An arginine in a target loop marks this site on RIPOR family member 3-like, from Euteleostomi. The surrounding loops and strands mix charged and hydrophobic side chains.

Target sequence: MQRAFSKCPPSRASRESLQELGRSLQECTEDMWLIEGALEVHLGEFHVRMKGLVGYARLCPGDQYEVLMRLGRQRWKLKGRIESDDSQTWDEEEKAFIPTLHENFEIKVTELRGLSSLAVGTVTCDITDFFTTRPHVIVVDITELGTIKLQLEVLWK

Starting design, a 66-residue minibinder: SELAALERELNRLDRRDRRLYAMYRRVKKSPGGKSSRAQRMLRALTAEILRTEREIARVKREIRAQ

Co-folded model of the target and the binder:
Amino acid sequence: MQRAFSKCPPSRASRESLQELGRSLQECTEDMWLIEGALEVHLGEFHVRMKGLVGYARLCPGDQYEVLMRLGRQRWKLKGRIESDDSQTWDEEEKAFIPTLHENFEIKVTELRGLSSLAVGTVTCDITDFFTTRPHVIVVDITELGTIKLQLEVLWK
Amino acid sequence: SELAALERELNRLDRRDRRLYAMYRRVKKSPGGKSSRAQRMLRALTAEILRTEREIARVKREIRAQ
Repeated sequence: MQRAFSKCPPSRASRESLQELGRSLQECTEDMWLIEGALEVHLGEFHVRMKGLVGYARLCPGDQYEVLMRLGRQRWKLKGRIESDDSQTWDEEEKAFIPTLHENFEIKVTELRGLSSLAVGTVTCDITDFFTTRPHVIVVDITELGTIKLQLEVLWK
Repeated sequence: SELAALERELNRLDRRDRRLYAMYRRVKKSPGGKSSRAQRMLRALTAEILRTEREIARVKREIRAQ
């Protein structure tokens, strides 16, 4: 008795209603794309400030690092050193990026060893979290276990 | 020399660390990555990575002391 009803195909009217819902969802999706495009023209900039690397068990005095940040075609490359008192010296402090809603913020950290270099990690961040009205710090795990992290301060202007 | 031996050891440890992270990523991304076997392997890899990174720091400090 109950099992017989589960095998009936949908009626023609039910099928037409599903087709109309499908078209409405597609139109809604297309409208959202247009709204996103219009919003991008008003996104302003976000400013990224280098706060430093964190890694008690891994960072040693004398270590040198290169941090490359990229958003589409926009690039920012910094070189830094861990000093003998465990402070850090970086050759640049701040960079402005012009955001889009469809690009991700990529970070690559490399340890410099004389003429050679060692990749530490590459991480992709979703920039939608950068659009707040206050300066805020983001902490990015560079190694999968977080034994080296990167701290950035971000401000949307 | 002693410094050269330390620098060779550092290079060896760096290669070991990179290989351990590659294995960690492979196990974690695998279709069976949530299984008991995979989780035991991830714990073992974590321990070896942390041990290797402590050794790297020790060797760097020894090089600096030369």

That arginine, target Arg58, forms salt bridges with Asp17 on the binder's first helix and Glu53 on its second. All structures and binding effects here are computed, and however plausible, none has been measured. Each mutant is compared with the reference, the best design so far, and mutations always refer to the binder.

## Mutant 1

Thr46→Ile + Glu53→Arg + Arg64→Gln alters second-helix contacts with target Leu145, Arg58 and Pro61, respectively. The modelled interface deteriorates, leaving no reliable placement. Repulsion from target Arg58 is plausible, though the mutations are not separated.

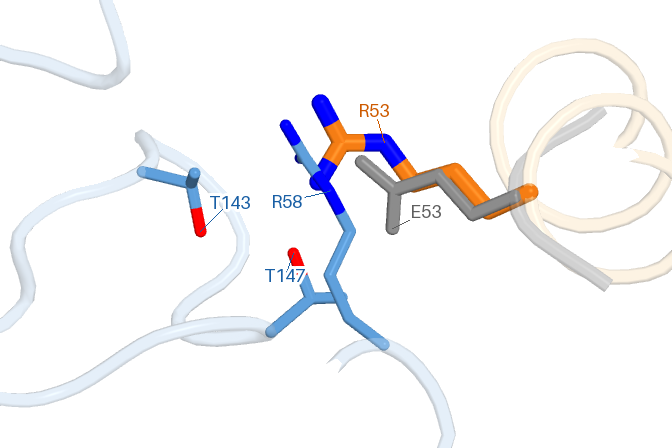
Glu53→Arg is overlaid on the earlier pose by target Arg58 and Thr147, with the old side chain gray, the new orange and target residues blue. In every panel, a dashed line is a polar contact in that particular model; the text counts only contacts that most of the models share.

## Mutant 2

Tyr21→Phe + Arg25→Met + Ala57→Leu replaces residues that hydrogen-bond to target Thr147, pair with target Glu144 and graze target Cys60, respectively. Predicted affinity decreases, and the binder's position becomes uncertain. Lost polar contacts or added bulk could be responsible.

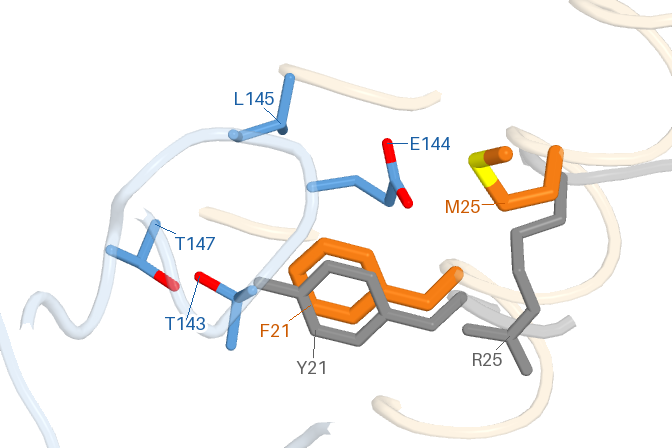
Tyr21→Phe + Arg25→Met appears beside target Glu144 and Thr147.

## Mutant 3

Arg25→Ala + Ala57→Gly trims the salt-bridge partner of target Glu144 and a methyl near target Cys60. Predicted affinity is essentially unchanged, and the reference stays. Binder Lys28 now pairs with target Glu144, which may compensate.

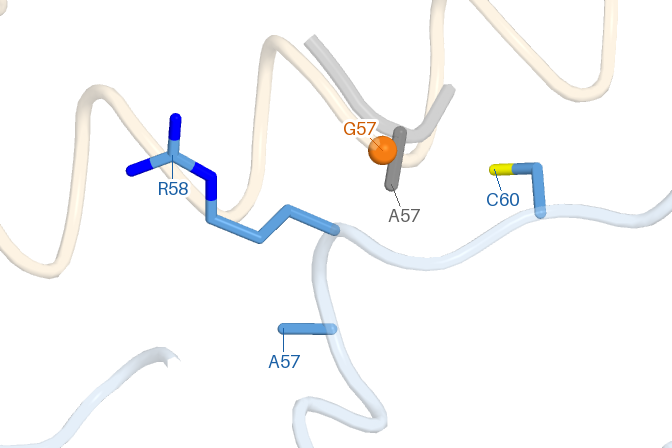
Binder Ala57→Gly is shown with target Ala57, Arg58 and Cys60.

## Mutant 4

Leu50→Ala + Glu53→Lys changes a light contact with target Leu145 and a salt bridge to target Arg58. The pair is expected to hurt. No dependable pose emerges, perhaps because a positive charge again confronts that arginine.

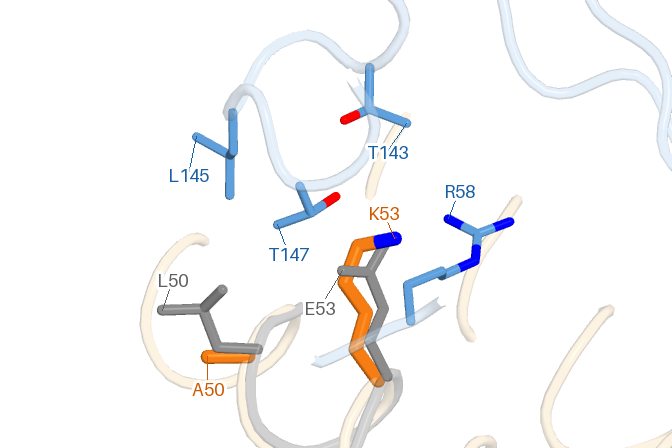
Leu50→Ala + Glu53→Lys is overlaid on the earlier pose by target Arg58 and Leu145.

## Mutant 5

In Ile49→Gln + Arg64→Val, the original isoleucine rests against target Leu145, and the arginine hydrogen-bonds to the backbone of target Pro61. The modelled interface deteriorates and has no well-defined arrangement. Losing either interaction might account for this.

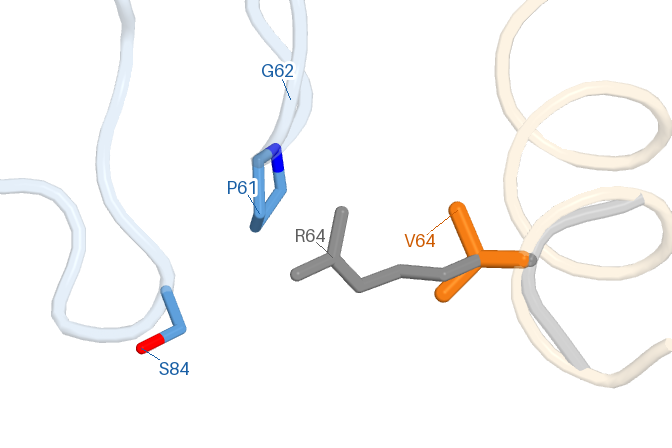
Arg64→Val is overlaid on the earlier pose by target Pro61 and Gly62.

## Mutant 6

Tyr21→Asp + Tyr24→Thr + Ile49→Asn replaces side chains covering the target loop from Thr143 to Leu145. Predicted affinity decreases, with no convincing placement. Smaller polar residues probably cover this loop poorly, and the aspartate may repel target Glu144.

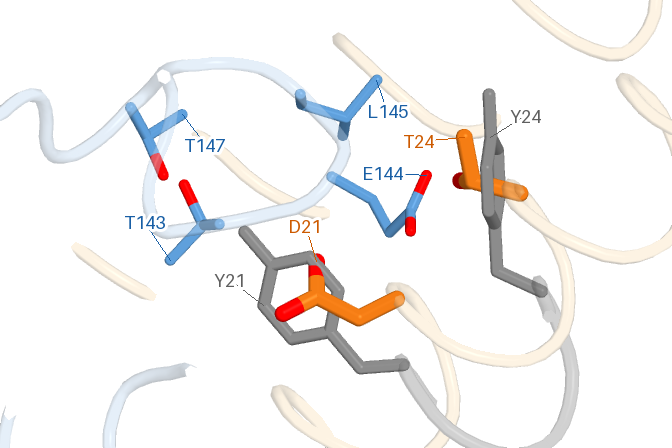
Tyr21→Asp + Tyr24→Thr appears with target Thr143, Glu144 and Leu145.

## Mutant 7

Tyr21→Val changes only the tyrosine that lies against target Thr143 and Glu144 and hydrogen-bonds to target Thr147. This is expected to hurt. The pose becomes uncertain, suggesting that the position needs more reach or polarity than valine offers.

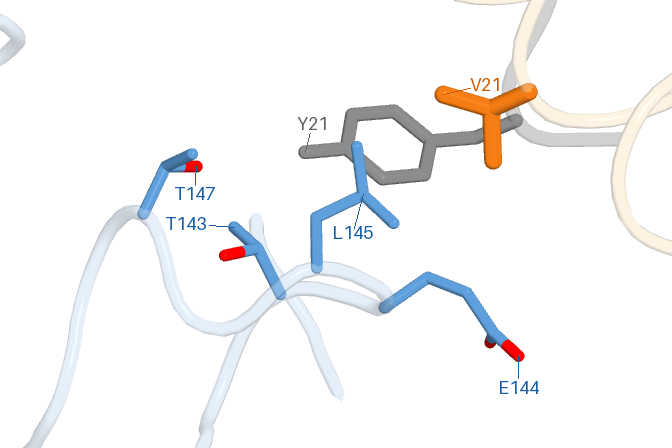
Tyr21→Val is shown with target Thr143, Glu144 and Thr147.

## Mutant 8

Arg18→Gln + Ala57→Gly alters residues that graze target Leu118 and Cys60, respectively. The modelled interface improves, and this mutant becomes the reference. Binder Gln18 settles against target Leu118, while binder Lys60 hydrogen-bonds to the backbone of target Arg58. Since the glycine also appeared in the neutral mutant 3, glutamine is the likelier contributor, though neither is tested alone.

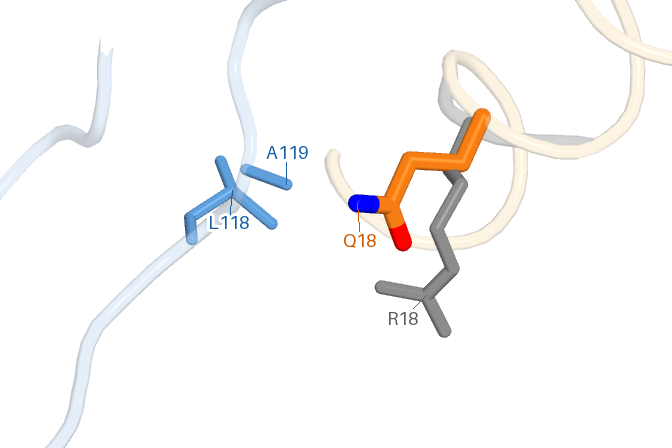
Arg18→Gln appears beside target Leu118 and Ala119.

## Mutant 9

Asp14→Asn + Ala44→Arg neutralizes the partner of target Arg113 and changes a position with no lasting target contact. Predicted affinity increases, and both mutations are kept. Binder Asn14 retains contact with target Leu118. Target Arg113 now pairs with binder Glu7 and is no longer close to binder Lys60, possibly a better arrangement of charges.

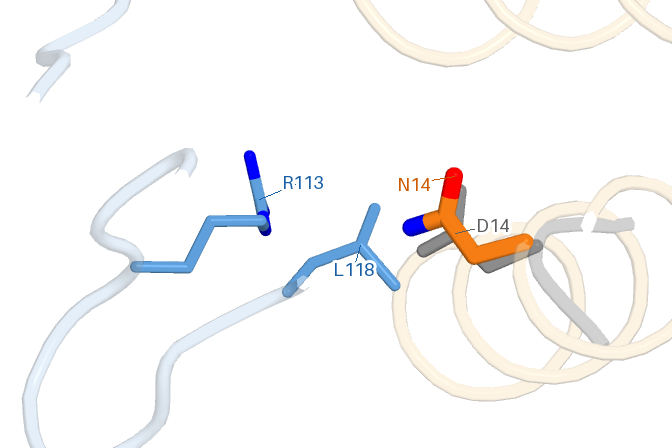
Asp14→Asn is shown with target Arg113 and Leu118.

## Mutant 10

Tyr24→Trp + Ile63→Leu enlarges the ring against target Glu144 and Leu145 and changes a residue skimming target Arg113. Predicted affinity probably decreases, so the reference stands. Tryptophan keeps the same partners and leucine has no persistent one, which explains little.

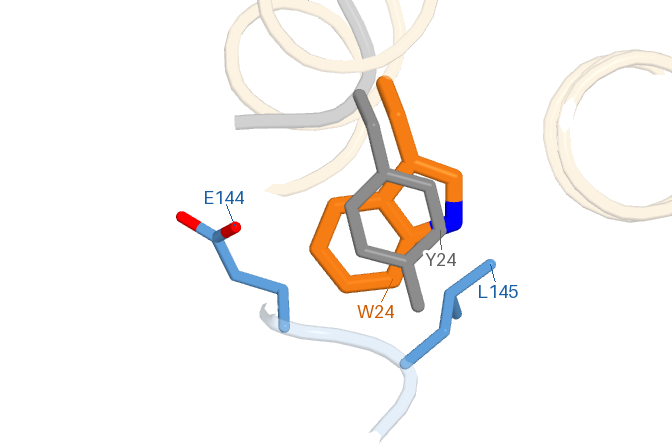
Tyr24→Trp appears beside target Glu144 and Leu145.

## Mutant 11

Asp17→Gln + Tyr21→Arg + Ile56→Val replaces an acid paired with target Arg58, the tyrosine on the target's Thr143 loop, and an isoleucine grazing target Arg58. Together they are expected to help, and all are carried forward.

Binder Arg21 pairs with target Glu144 and hydrogen-bonds to the backbone of target Val120. Target Arg58 loses its salt bridge to position 17 but gains packing from binder Val56 and a hydrogen bond from binder Asn14. Binder Leu50 and Glu53 also meet target Tyr56, so the benefit may be distributed.

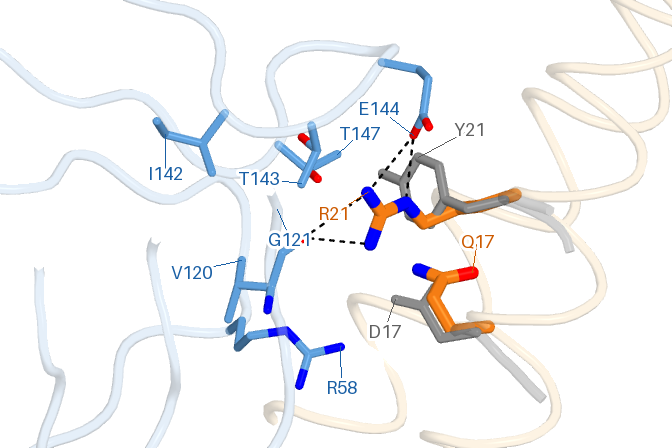
Asp17→Gln + Tyr21→Arg is shown with target Arg58, Val120 and Glu144.

## Mutant 12

Ile49→Leu + Glu53→Ser changes the packing against target Leu145 and the acid paired with target Arg58. The modelled interface deteriorates sharply. The binder adopts a different pose, with its Leu49 against target Ile35 and its Ser53 disengaged, suggesting that an anchor has been lost.

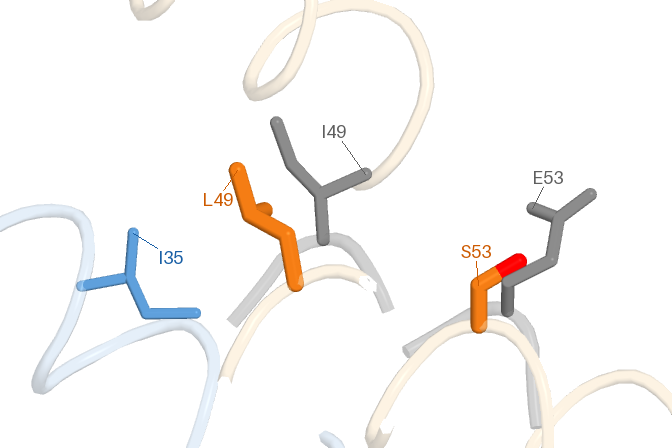
Ile49→Leu + Glu53→Ser appears with target Ile35, the old binder overlaid on the new pose.

## Mutant 13

Glu53→Asp shortens the acid touching target Tyr56, Arg58 and Thr147. Predicted affinity decreases greatly. The salt bridge survives, but binder positions 50, 53 and 54 all lose target Tyr56. Charge alone seems insufficient: glutamate's extra methylene probably lets the helix engage the arginine and tyrosine together.

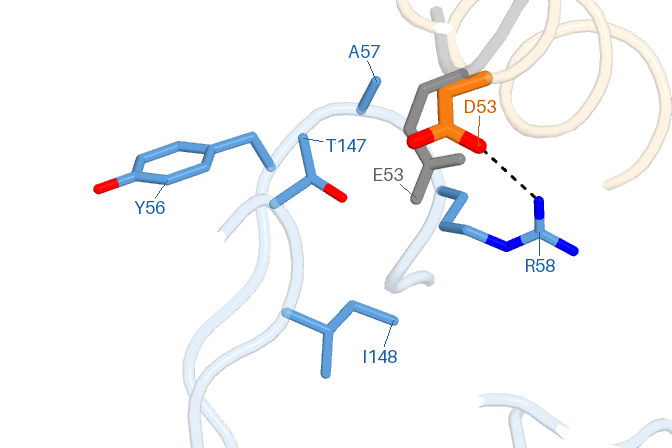
Glu53→Asp is shown with target Tyr56, Arg58 and Thr147.

## Mutant 14

Arg21→Gln neutralizes the residue contacting target Val120, Thr143 and Glu144. Predicted affinity holds about level, and arginine stays. Glutamine only brushes the loop, and binder Arg25 also loses its bridge to target Glu144, so those salt bridges appear dispensable.

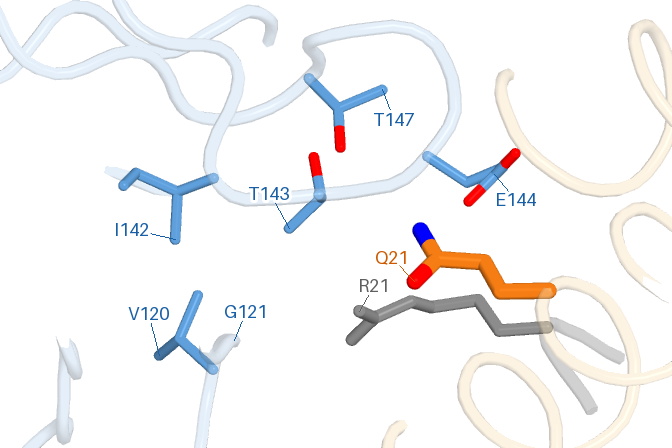
Arg21→Gln appears beside target Val120, Thr143 and Glu144.

## Mutant 15

Glu7→Lys + Arg21→Glu + Ile63→Phe reverses the charges paired with target Arg113 and Glu144 and enlarges a residue grazing the former. This is expected to hurt badly. Binder Lys7 and Phe63 find no stable partner, and binder Asn14 and Val56 lose their hold on target Arg58. Like-charge repulsion at either reversed position is a plausible cause.

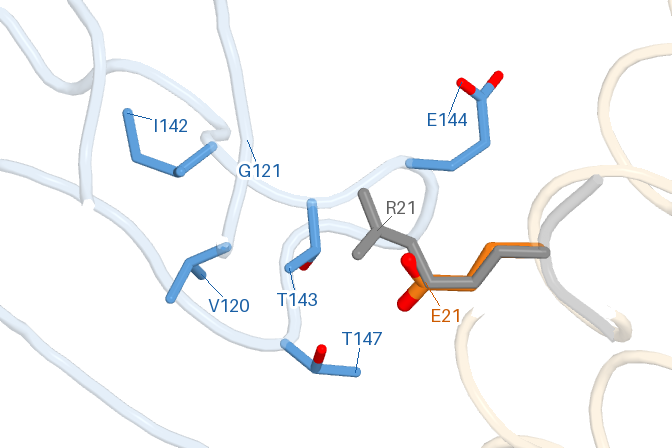
Arg21→Glu is shown with target Thr143 and Glu144.

## Mutant 16

Arg21→Val puts a short, branched side chain where arginine reaches target Val120 and Glu144. The modelled interface deteriorates severely. Valine makes only glancing contact, and binder Glu53 and Arg54 lose packing against target Tyr56. Since glutamine is tolerated, shape or polarity probably matters more than positive charge.

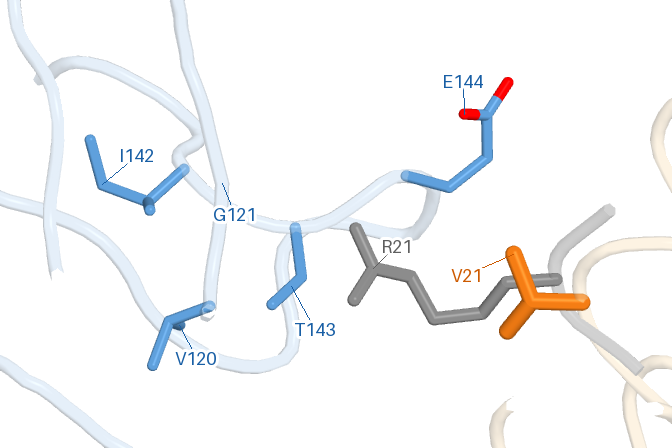
Arg21→Val appears with target Val120, Thr143 and Glu144.

## Mutant 17

Arg21→Leu + Arg54→Gly replaces hydrogen-bond partners of target Val120 and Tyr56, respectively. A large decrease in predicted affinity follows. Leucine still rests on target Thr143, but both hydrogen bonds vanish, and glycine may also loosen the second helix.

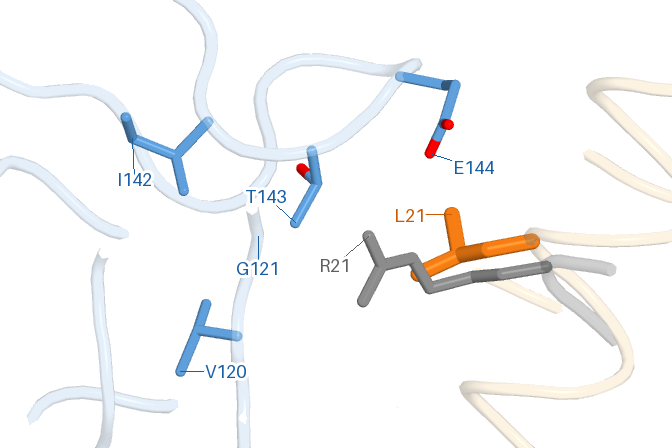
Arg21→Leu is shown beside target Val120 and Thr143.

## Mutant 18

Arg64→Tyr changes the residue lying against target Pro61, near the binder's end. The modelled interface improves, and the mutation is kept. The partner is unchanged, so the contacts offer no clear explanation, although aromatic rings often stack well on proline.

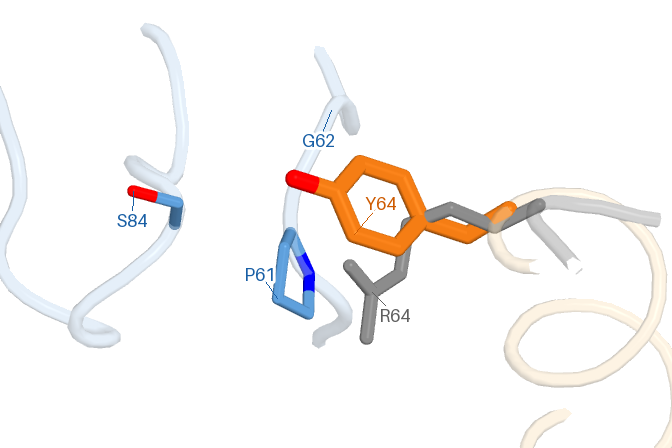
Arg64→Tyr appears with target Pro61, Gly62 and Ser84.

## The resulting design

Mutant 18 is the best design overall, with predicted affinity far above the start and a confidently modelled interface. It carries Asp14→Asn + Asp17→Gln + Arg18→Gln + Tyr21→Arg + Ala44→Arg + Ile56→Val + Ala57→Gly + Arg64→Tyr.

Final sequence: SELAALERELNRLNRRQQRLRAMYRRVKKSPGGKSSRAQRMLRRLTAEILRTEREVGRVKREIYAQ

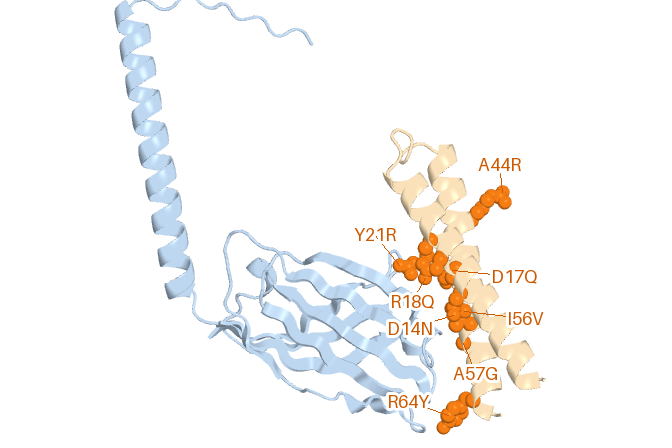
The final complex shows the target in pale blue and the binder in pale orange, with side chains that differ from the start as orange spheres.

## What this target wants

The predictions most clearly favor glutamate at binder position 53, paired with target Arg58, while it and binder Leu50 and Arg54 engage target Tyr56. At position 21 they favor a long, polar, nonacidic side chain, with arginine and glutamine about equal. At position 64, tyrosine is preferred to arginine against target Pro61.

Other positions have less direct support. The favored model covers target Leu145 with binder Tyr24, Thr46 and Ile49, and sets neutral amides at 14 and 18 against target Leu118. Binder Glu7 complements target Arg113, and binder Lys60 complements target Asp63 and Glu111.

The predictions argue against shortening binder Glu53, even to aspartate, and against valine at 21. On the evidence of combined mutations, they also discourage a positive charge at 53, acidic or other purely hydrophobic residues at 21, and polar replacements at 49.